Scientist: The target is the Immunity MXAN-0049 protein domain-containing protein from Lysinibacillus.

Target sequence: MKYYRLVEFYKRDVYFYQDDEKNQVTSYDLESRVSSYSLESVYYKVDKLDKYVNKYDVLPSVGAPLISLKMKNFLEEIANNSCEFFSAVIVDEKGEMNTDFFALNILAVSDCFDEQNSEYDMTANDPKKIGRITSIYFNYQKLGQEHIYRMSIRPSMIVVSETFVEGYRKNKLKGLLFAKEGSRLRPEFLD

Starting minibinder: SVKKLVPRLIRVAKMQIFDKETFEKAIKLIQKLAASKDPEEQERIKEQLLELDYEVFAPVILN

Computed backbone of the complex, before any changes:
């Protein structure tokens, strides 16, 4: 079964930022630390809430991914043991609030990065440490039991099964693209 | 354009920065850059990102 890397897609040039001042955990903690938490709500900031926000099932974020109820229900069906969810509160610069979204914390982790076939630099300071990654292939011996994983070498990078992609499309969810193995990780991602 | 640059900066930070303090400093600088309307301040913030992690941010800022 093929696997893909998740890429967030949103037509506007905005990001939803986990609010360091209002939350018990930081954006790093929910994006990269890979730990279970007990949180009542996760607060996010954005410059402006508009009427298009609720047309998406995944919003581009810093910190925990922001997902709709529809996306949460899909994840509960396909990845029940791999995810935890928290209520999200999004506040814009005018103080308007949106509470229709959830913060996603993916707990499944796989050492699925294929060092032999992937492209990357080593760090200048530590020749044993992988630096910038420019393309990703997967070690399939580390995949298959779950439909969604964090990559252990880069826990902010999310890998999903072909079954996940098919279910995502069948449910007509919006906000993600799926990168094939070997596709380049480019600095100019949106143009 | 700063608006087109910000999503690219966030993406490379999320993909390539593994140290918690460096990541959090980068995100604060990127948020400040996104909010800035002063070209001189924008250039200073870009320089601060380069000082923070040249290997990660140079391909985005300088290209």
């Amino acid at each position: 079964m093929k696997y893909y890397r998740l890429v967030e897609f949103y037509k506007r040039d905005v990001y939803f930022y986990q609010d360091d001042e209002k939350n018990q955990v930081t954006s790093y903690d929910l994006e990269s630390r890979v730990s279970s938490y007990s949180l009542e709500s996760v607060y996010y900031k954005v410059d402006k809430l508009d009427k298009y926000v609720n047309k998406y099932d995944v919003l581009p974020s810093v910190g925990a991914p922001l997902i709709s109820l529809k996306m949460k229900n899909f994840l509960e069906e396909i990845a029940n043991n791999s995810c935890e969810f928290f209520s999200a509160v999004i506040v814009d610069e005018k103080g308007e609030m949106n509470t229709d979204f959830f913060a996603l914390n993916i707990l499944a982790v796989s050492d699925c990065f294929d060092e032999q076939n992937s492209e990357y630099d080593m760090t200048a300071n530590d020749p044993k440490k992988i630096g910038r990654i420019t393309s990703i292939y997967f070690n399939y011996q580390k995949l298959g039991q779950e439909h969604i994983y964090r990559m252990s070498i880069r826990p902010s990078m999310i890998v999903v099964s072909e079954t996940f992609v098919e279910g995502y499309r069948k449910n007509k969810l919006k906000g993600l693209l799926f990168a094939k193995e070997g596709s380049r990780l480019r600095p100019e991602f949106l143009d | 354009s700063v608006k087109k640059l910000v999503p690219r900066l966030i993406r490379v930070a999320k993909m390539q920065i593994f140290d918690k303090e460096t990541f959090e400093k980068a995100i604060k600088l990127i948020q400040k850059l996104a909010a800035s309307k002063d070209p001189e301040e924008q250039e200073r913030i870009k320089e601060q990102l380069l000082e923070l992690d040249y290997e990660v941010f140079a391909p985005v800022i300088l290209n």

Colleague: All structures and binding effects here are computed predictions, not measurements.

Scientist: The first mutant is M15E+F18M. What do the original residues touch?

Colleague: Met15, in the binder's first helix, packs against target Met157 and Leu185. Phe18, in the following loop, contacts target Lys129 and Arg154, and its backbone hydrogen-bonds to Tyr28. Predicted binding is stronger, making this the running best. Glu15 gains a salt bridge to target Arg5 and a backbone bond to Arg154, while Met18 keeps the Tyr28 bond and lies against Arg154 and Pro155. Either mutation could be responsible.

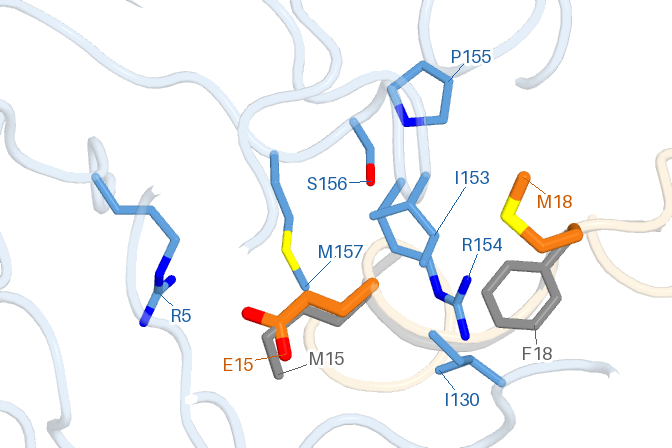
M15E+F18M near target Arg5, Arg154 and Met157, with old side chains gray, new ones orange and target residues blue. Throughout, dashed lines are the polar contacts of just the one model drawn; only those that persist from model to model count as bonds in the text.

Scientist: What about I10M+Q31V?

Colleague: Ile10, in helix one, rests on target Tyr15, Tyr17 and Val62; Gln31, in helix two, also meets Tyr17. The mutant ranks about the same and is not kept. Met10 loses Tyr17 but Val31 retains it, suggesting this patch accepts varied nonpolar shapes.

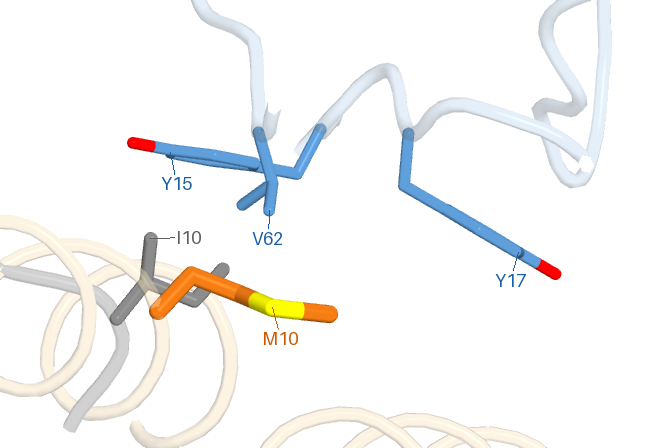
I10M beside target Tyr15, Tyr17 and Val62.

Scientist: And K14L+F23L?

Colleague: From helix one, Lys14 forms salt bridges with target Glu8 and Glu31 and hydrogen-bonds to Ser61's backbone. From helix two, Phe23 covers target Ser27, Tyr28 and Val62. Computed binding goes down sharply. Leu14 cannot make those side-chain bonds, and Leu23 reaches only Tyr28. Both losses probably matter.

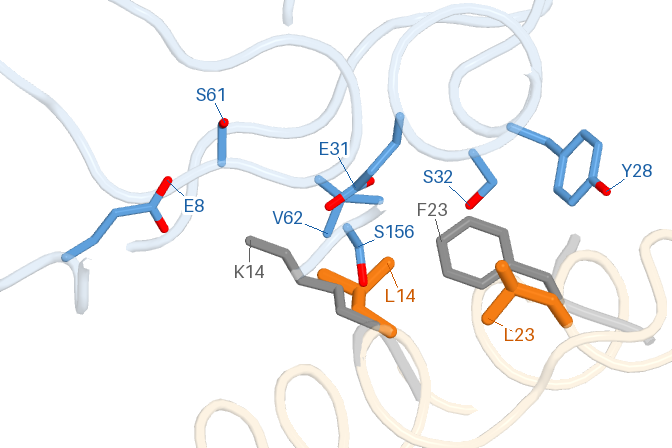
K14L+F23L among target Glu8, Tyr28, Glu31 and Val62.

Scientist: How does M18P+K20H fare?

Colleague: Met18 has its backbone bond to target Tyr28. Lys20, in helix two, leans on that ring and pairs with target Asp29. This is a poorer predicted binder. His20 loses the salt bridge, Pro18 loses the backbone bond, and binder Phe23 loses its packing. Proline, rigid and lacking an amide hydrogen, may distort the loop.

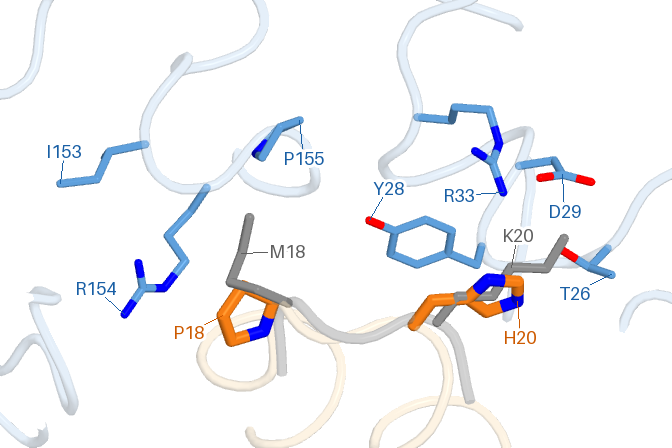
M18P+K20H near target Tyr28, Asp29 and Arg154.

Scientist: What happens with E15K+M18I?

Colleague: Glu15 pairs with target Arg5, and Met18 touches target Tyr28, Arg154 and Pro155. Predicted binding is essentially unchanged, so the running best stays. Lys15 puts a like charge near Arg5 but still contacts Met157, and Ile18 preserves the Tyr28 bond. The Arg5 salt bridge therefore looks dispensable.

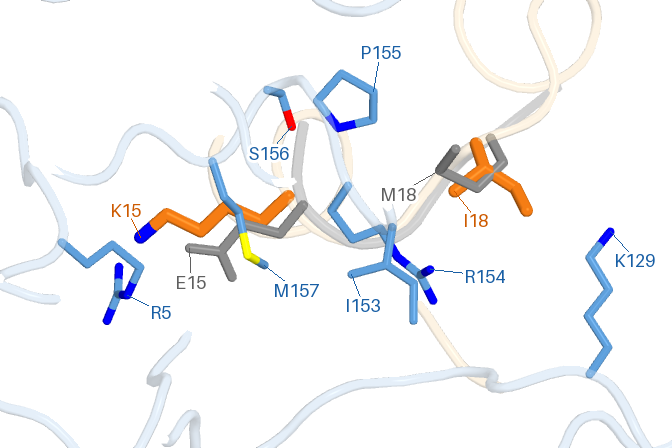
E15K+M18I near target Arg5, Arg154 and Met157.

Scientist: And E47Q?

Colleague: Glu47, in helix three, has no lasting contact with the target. The ranking holds level, and the mutation is not adopted. Gln47 makes no lasting contact either, which likely explains it.

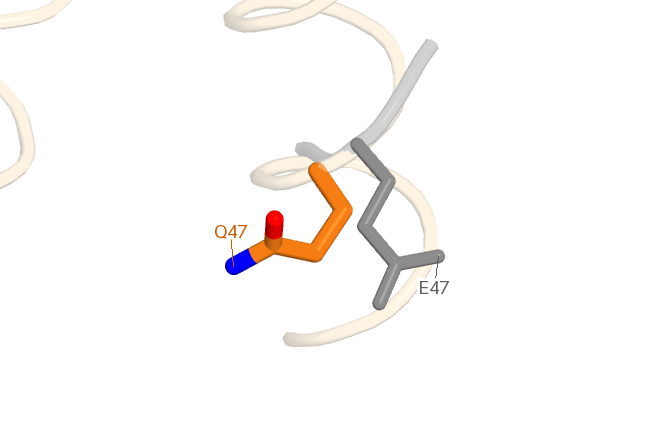
E47Q, with no target residue close enough to draw.

Scientist: Next, E24F+A34K?

Colleague: Both sit in helix two. Glu24 hydrogen-bonds to target Thr26, while Ala34 has no consistent partner. The pair is expected to hurt. Phe24 trades the hydrogen bond for packing on Thr26 and Tyr28, Lys34 pairs with target Asp47, and binder Glu15 loses its backbone bond to Arg154. The new contacts apparently don't compensate, but the cause is unclear.

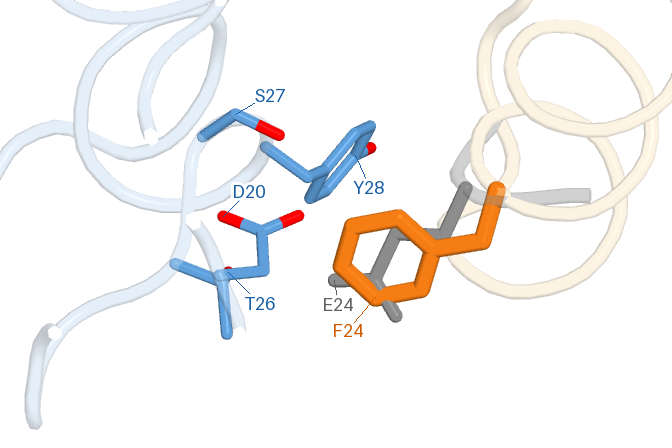
E24F beside target Asp20, Thr26 and Tyr28.

Scientist: What does F23E do alone?

Colleague: It replaces the ring lying on target Ser27, Tyr28 and Val62. Predicted binding is far weaker. Glu23 loses that packing and brings negative charge near target Glu31, while binder Ile27 slips off Tyr17. This spot seems to need hydrophobic bulk.

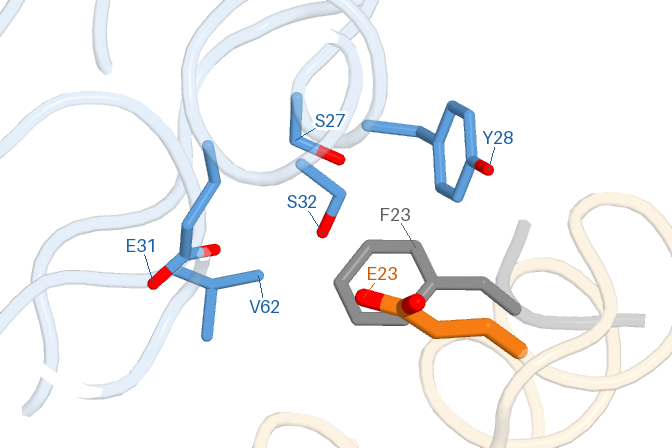
F23E among target Ser27, Tyr28, Glu31 and Val62.

Scientist: And E24Q?

Colleague: Glu24 bonds to target Thr26 but lies near the like-charged Asp20. Computed binding hardly moves, so Glu24 stays. Gln24 only grazes both. Lost repulsion may offset the lost bond, or neither matters much.

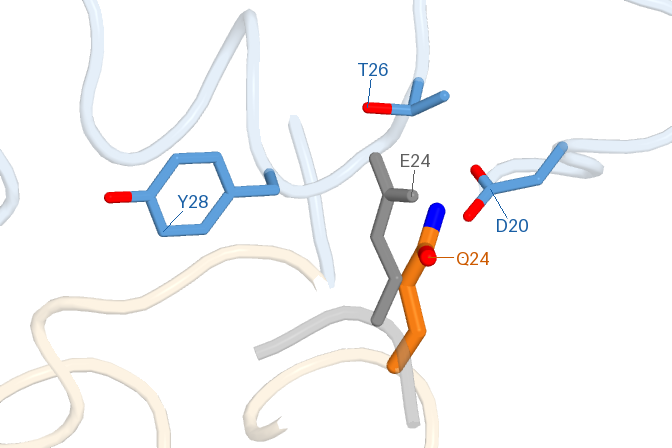
E24Q near target Asp20, Thr26 and Tyr28.

Scientist: How about Q16H?

Colleague: Gln16, in helix one, lies against target Arg132 and hydrogen-bonds to Ile133's backbone. The mutant ranks similarly and is set aside. His16 keeps only the Arg132 contact, so the bond probably contributes little.

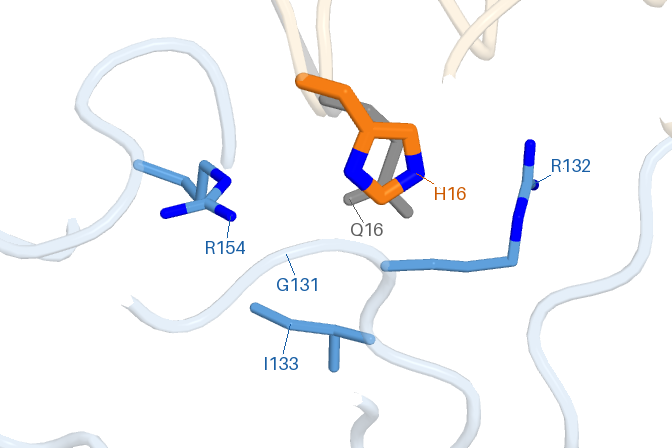
Q16H beside target Arg132 and Ile133.

Scientist: Then K20R+I27M?

Colleague: Lys20 contacts target Tyr28 and Asp29; Ile27, also in helix two, touches target Tyr17 and Val62. Predicted binding is comparable, and neither mutation is kept. Arg20 preserves lysine's contacts and adds a hydrogen bond to Thr26, while Met27 loses Tyr17. Gains and losses may cancel.

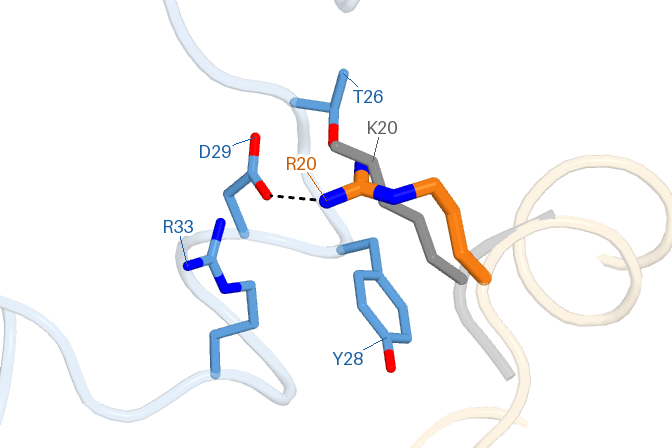
K20R near target Thr26, Tyr28, Asp29 and Arg33.

Scientist: What about E55Q?

Colleague: Glu55, in helix four, just brushes target Thr123, Ala124 and Arg132. The ranking is much the same, leaving the running best in place. Gln55 hydrogen-bonds to the backbones of target Met122 and Ala124, but such bonds may merely replace ones to water.

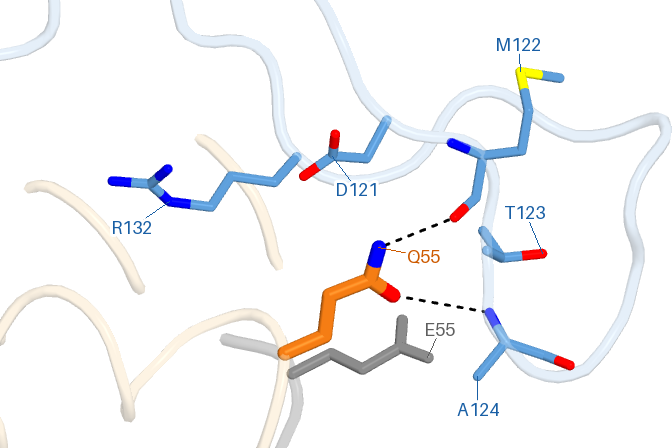
E55Q near target Met122, Ala124 and Arg132.

Scientist: And K20E+Q31R?

Colleague: Lys20 sits near both target Asp29 and Arg33, and Gln31 rests on target Tyr17. Computed binding stays about level, so neither is carried forward. Glu20 switches its salt bridge to Arg33 and still touches Tyr28; Arg31 retains Tyr17, though near target Lys45. With both charges nearby, position 20 can apparently take either sign.

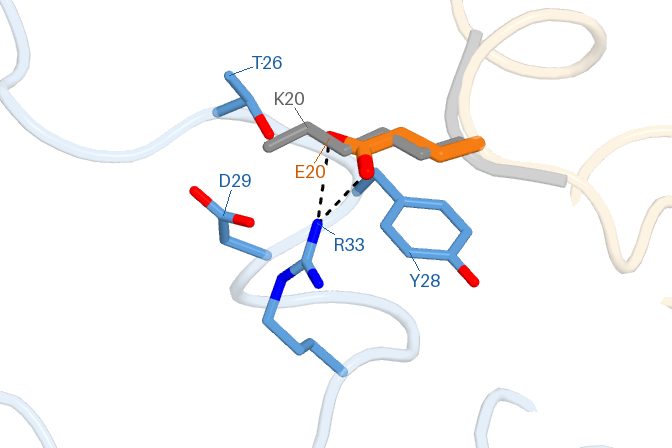
K20E near target Tyr28, Asp29 and Arg33.

Scientist: How does P7V do?

Colleague: Pro7, in helix one, packs against target Tyr15. The mutant ranks better and becomes the running best. Val7 touches both Tyr15 and Asp13, and binder Lys4 gains a salt bridge to Asp13. Replacing proline restores an amide hydrogen, which may let the helix settle against this loop.

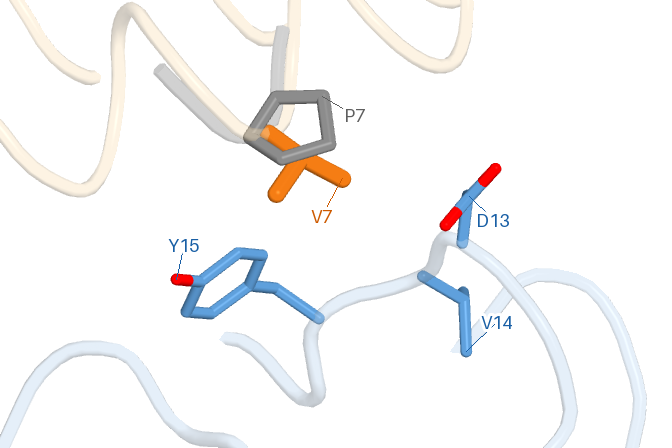
P7V beside target Asp13, Val14 and Tyr15.

Scientist: On that background, K3R+K14P?

Colleague: Lys3, early in helix one, only skims target Asp13, whereas Lys14 engages target Glu8, Glu31 and Ser61. This is a much poorer predicted binder. Arg3 remains marginal, Pro14 loses the salt bridges and the Ser61 bond, and binder Lys4 releases Asp13. Losing Lys14 is the likelier cause, and proline may also bend the helix.

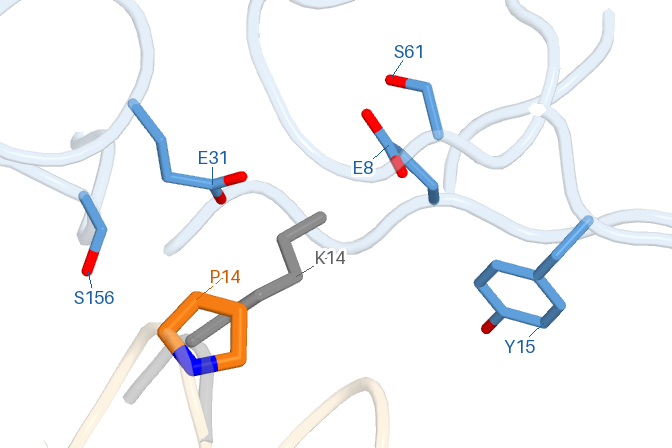
K14P among target Glu8, Glu31, Ser61 and Ser156.

Scientist: And F23Y+A34K?

Colleague: Phe23 spans target Ser27, Tyr28 and Val62, and Ala34 makes no stable contact. Predicted binding is weaker. Tyr23 hydrogen-bonds to target Glu31 but gives up Ser27 and Val62. Lys34 again pairs with target Asp47, and binder Lys4 loses Asp13. The hydroxyl may displace the ring, although A34K appears in another mutant that ranks worse and could share the blame.

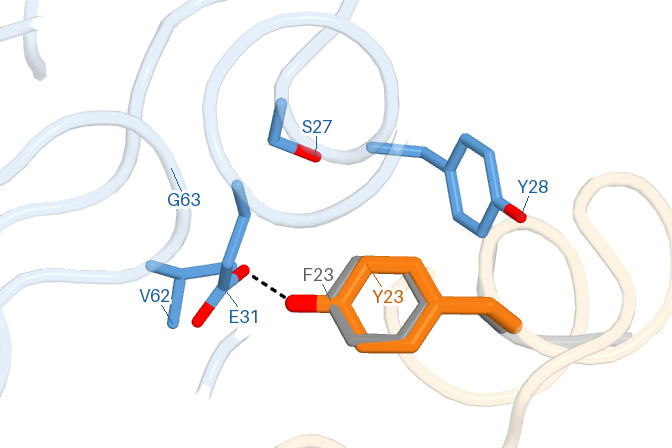
F23Y among target Tyr28, Glu31 and Val62.

Scientist: What about I10V+Q16D?

Colleague: Ile10 sits on target Tyr15, Tyr17 and Val62, and Gln16 contacts target Arg132 and Ile133. Computed binding goes up, and both mutations are kept. The smaller Val10 retains the same partners, while Asp16 loses the Ile133 bond and scarcely reaches Arg132. These contacts don't explain the gain, and neither mutation can be credited alone.

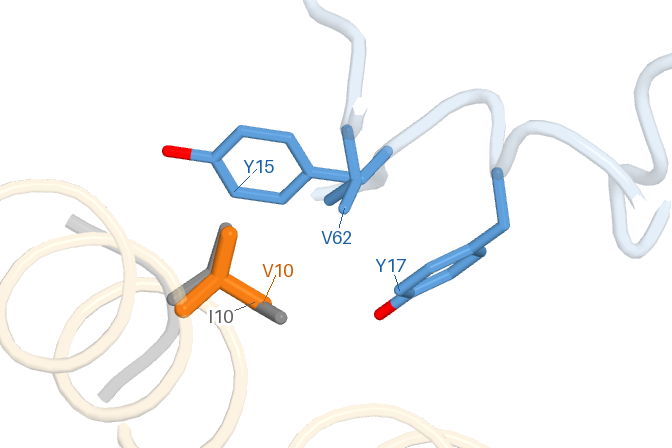
I10V beside target Tyr15, Tyr17 and Val62.

Scientist: Which design is best overall?

Colleague: That one, P7V+I10V+M15E+Q16D+F18M relative to the start. It ranks far better than the starting design, with a confidently predicted interface.

Final sequence: SVKKLVVRLVRVAKEDIMDKETFEKAIKLIQKLAASKDPEEQERIKEQLLELDYEVFAPVILN

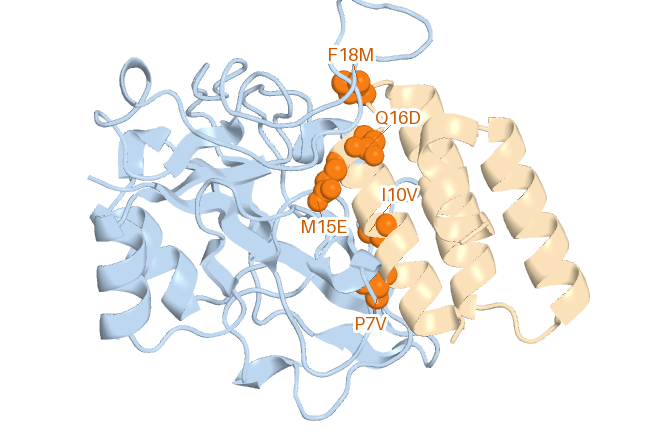
The final complex, with the target pale blue, the binder pale orange and the changed side chains as orange spheres.

Scientist: So what does this target want from a binder?

Colleague: The predictions favor a lysine at binder position 14, bridging target Glu8 and Glu31, and a phenylalanine at 23, covering target Tyr28 and Val62. They favor valine over proline at 7, and nonpolar side chains at 10 and 27 against the target's Tyr15, Tyr17 and Val62 patch. At 18, methionine or isoleucine preserves the backbone bond to target Tyr28. Binder positions 15, 16, 20 and 31 appear more forgiving, with 15 and 20 accepting either charge.

The predictions argue against losing Lys14, putting an acid at 23 or placing proline at 18, and less clearly against leucine or tyrosine at 23 and lysine at 34. Extra polar contacts at the edges are not expected to make up for disturbing the central ones.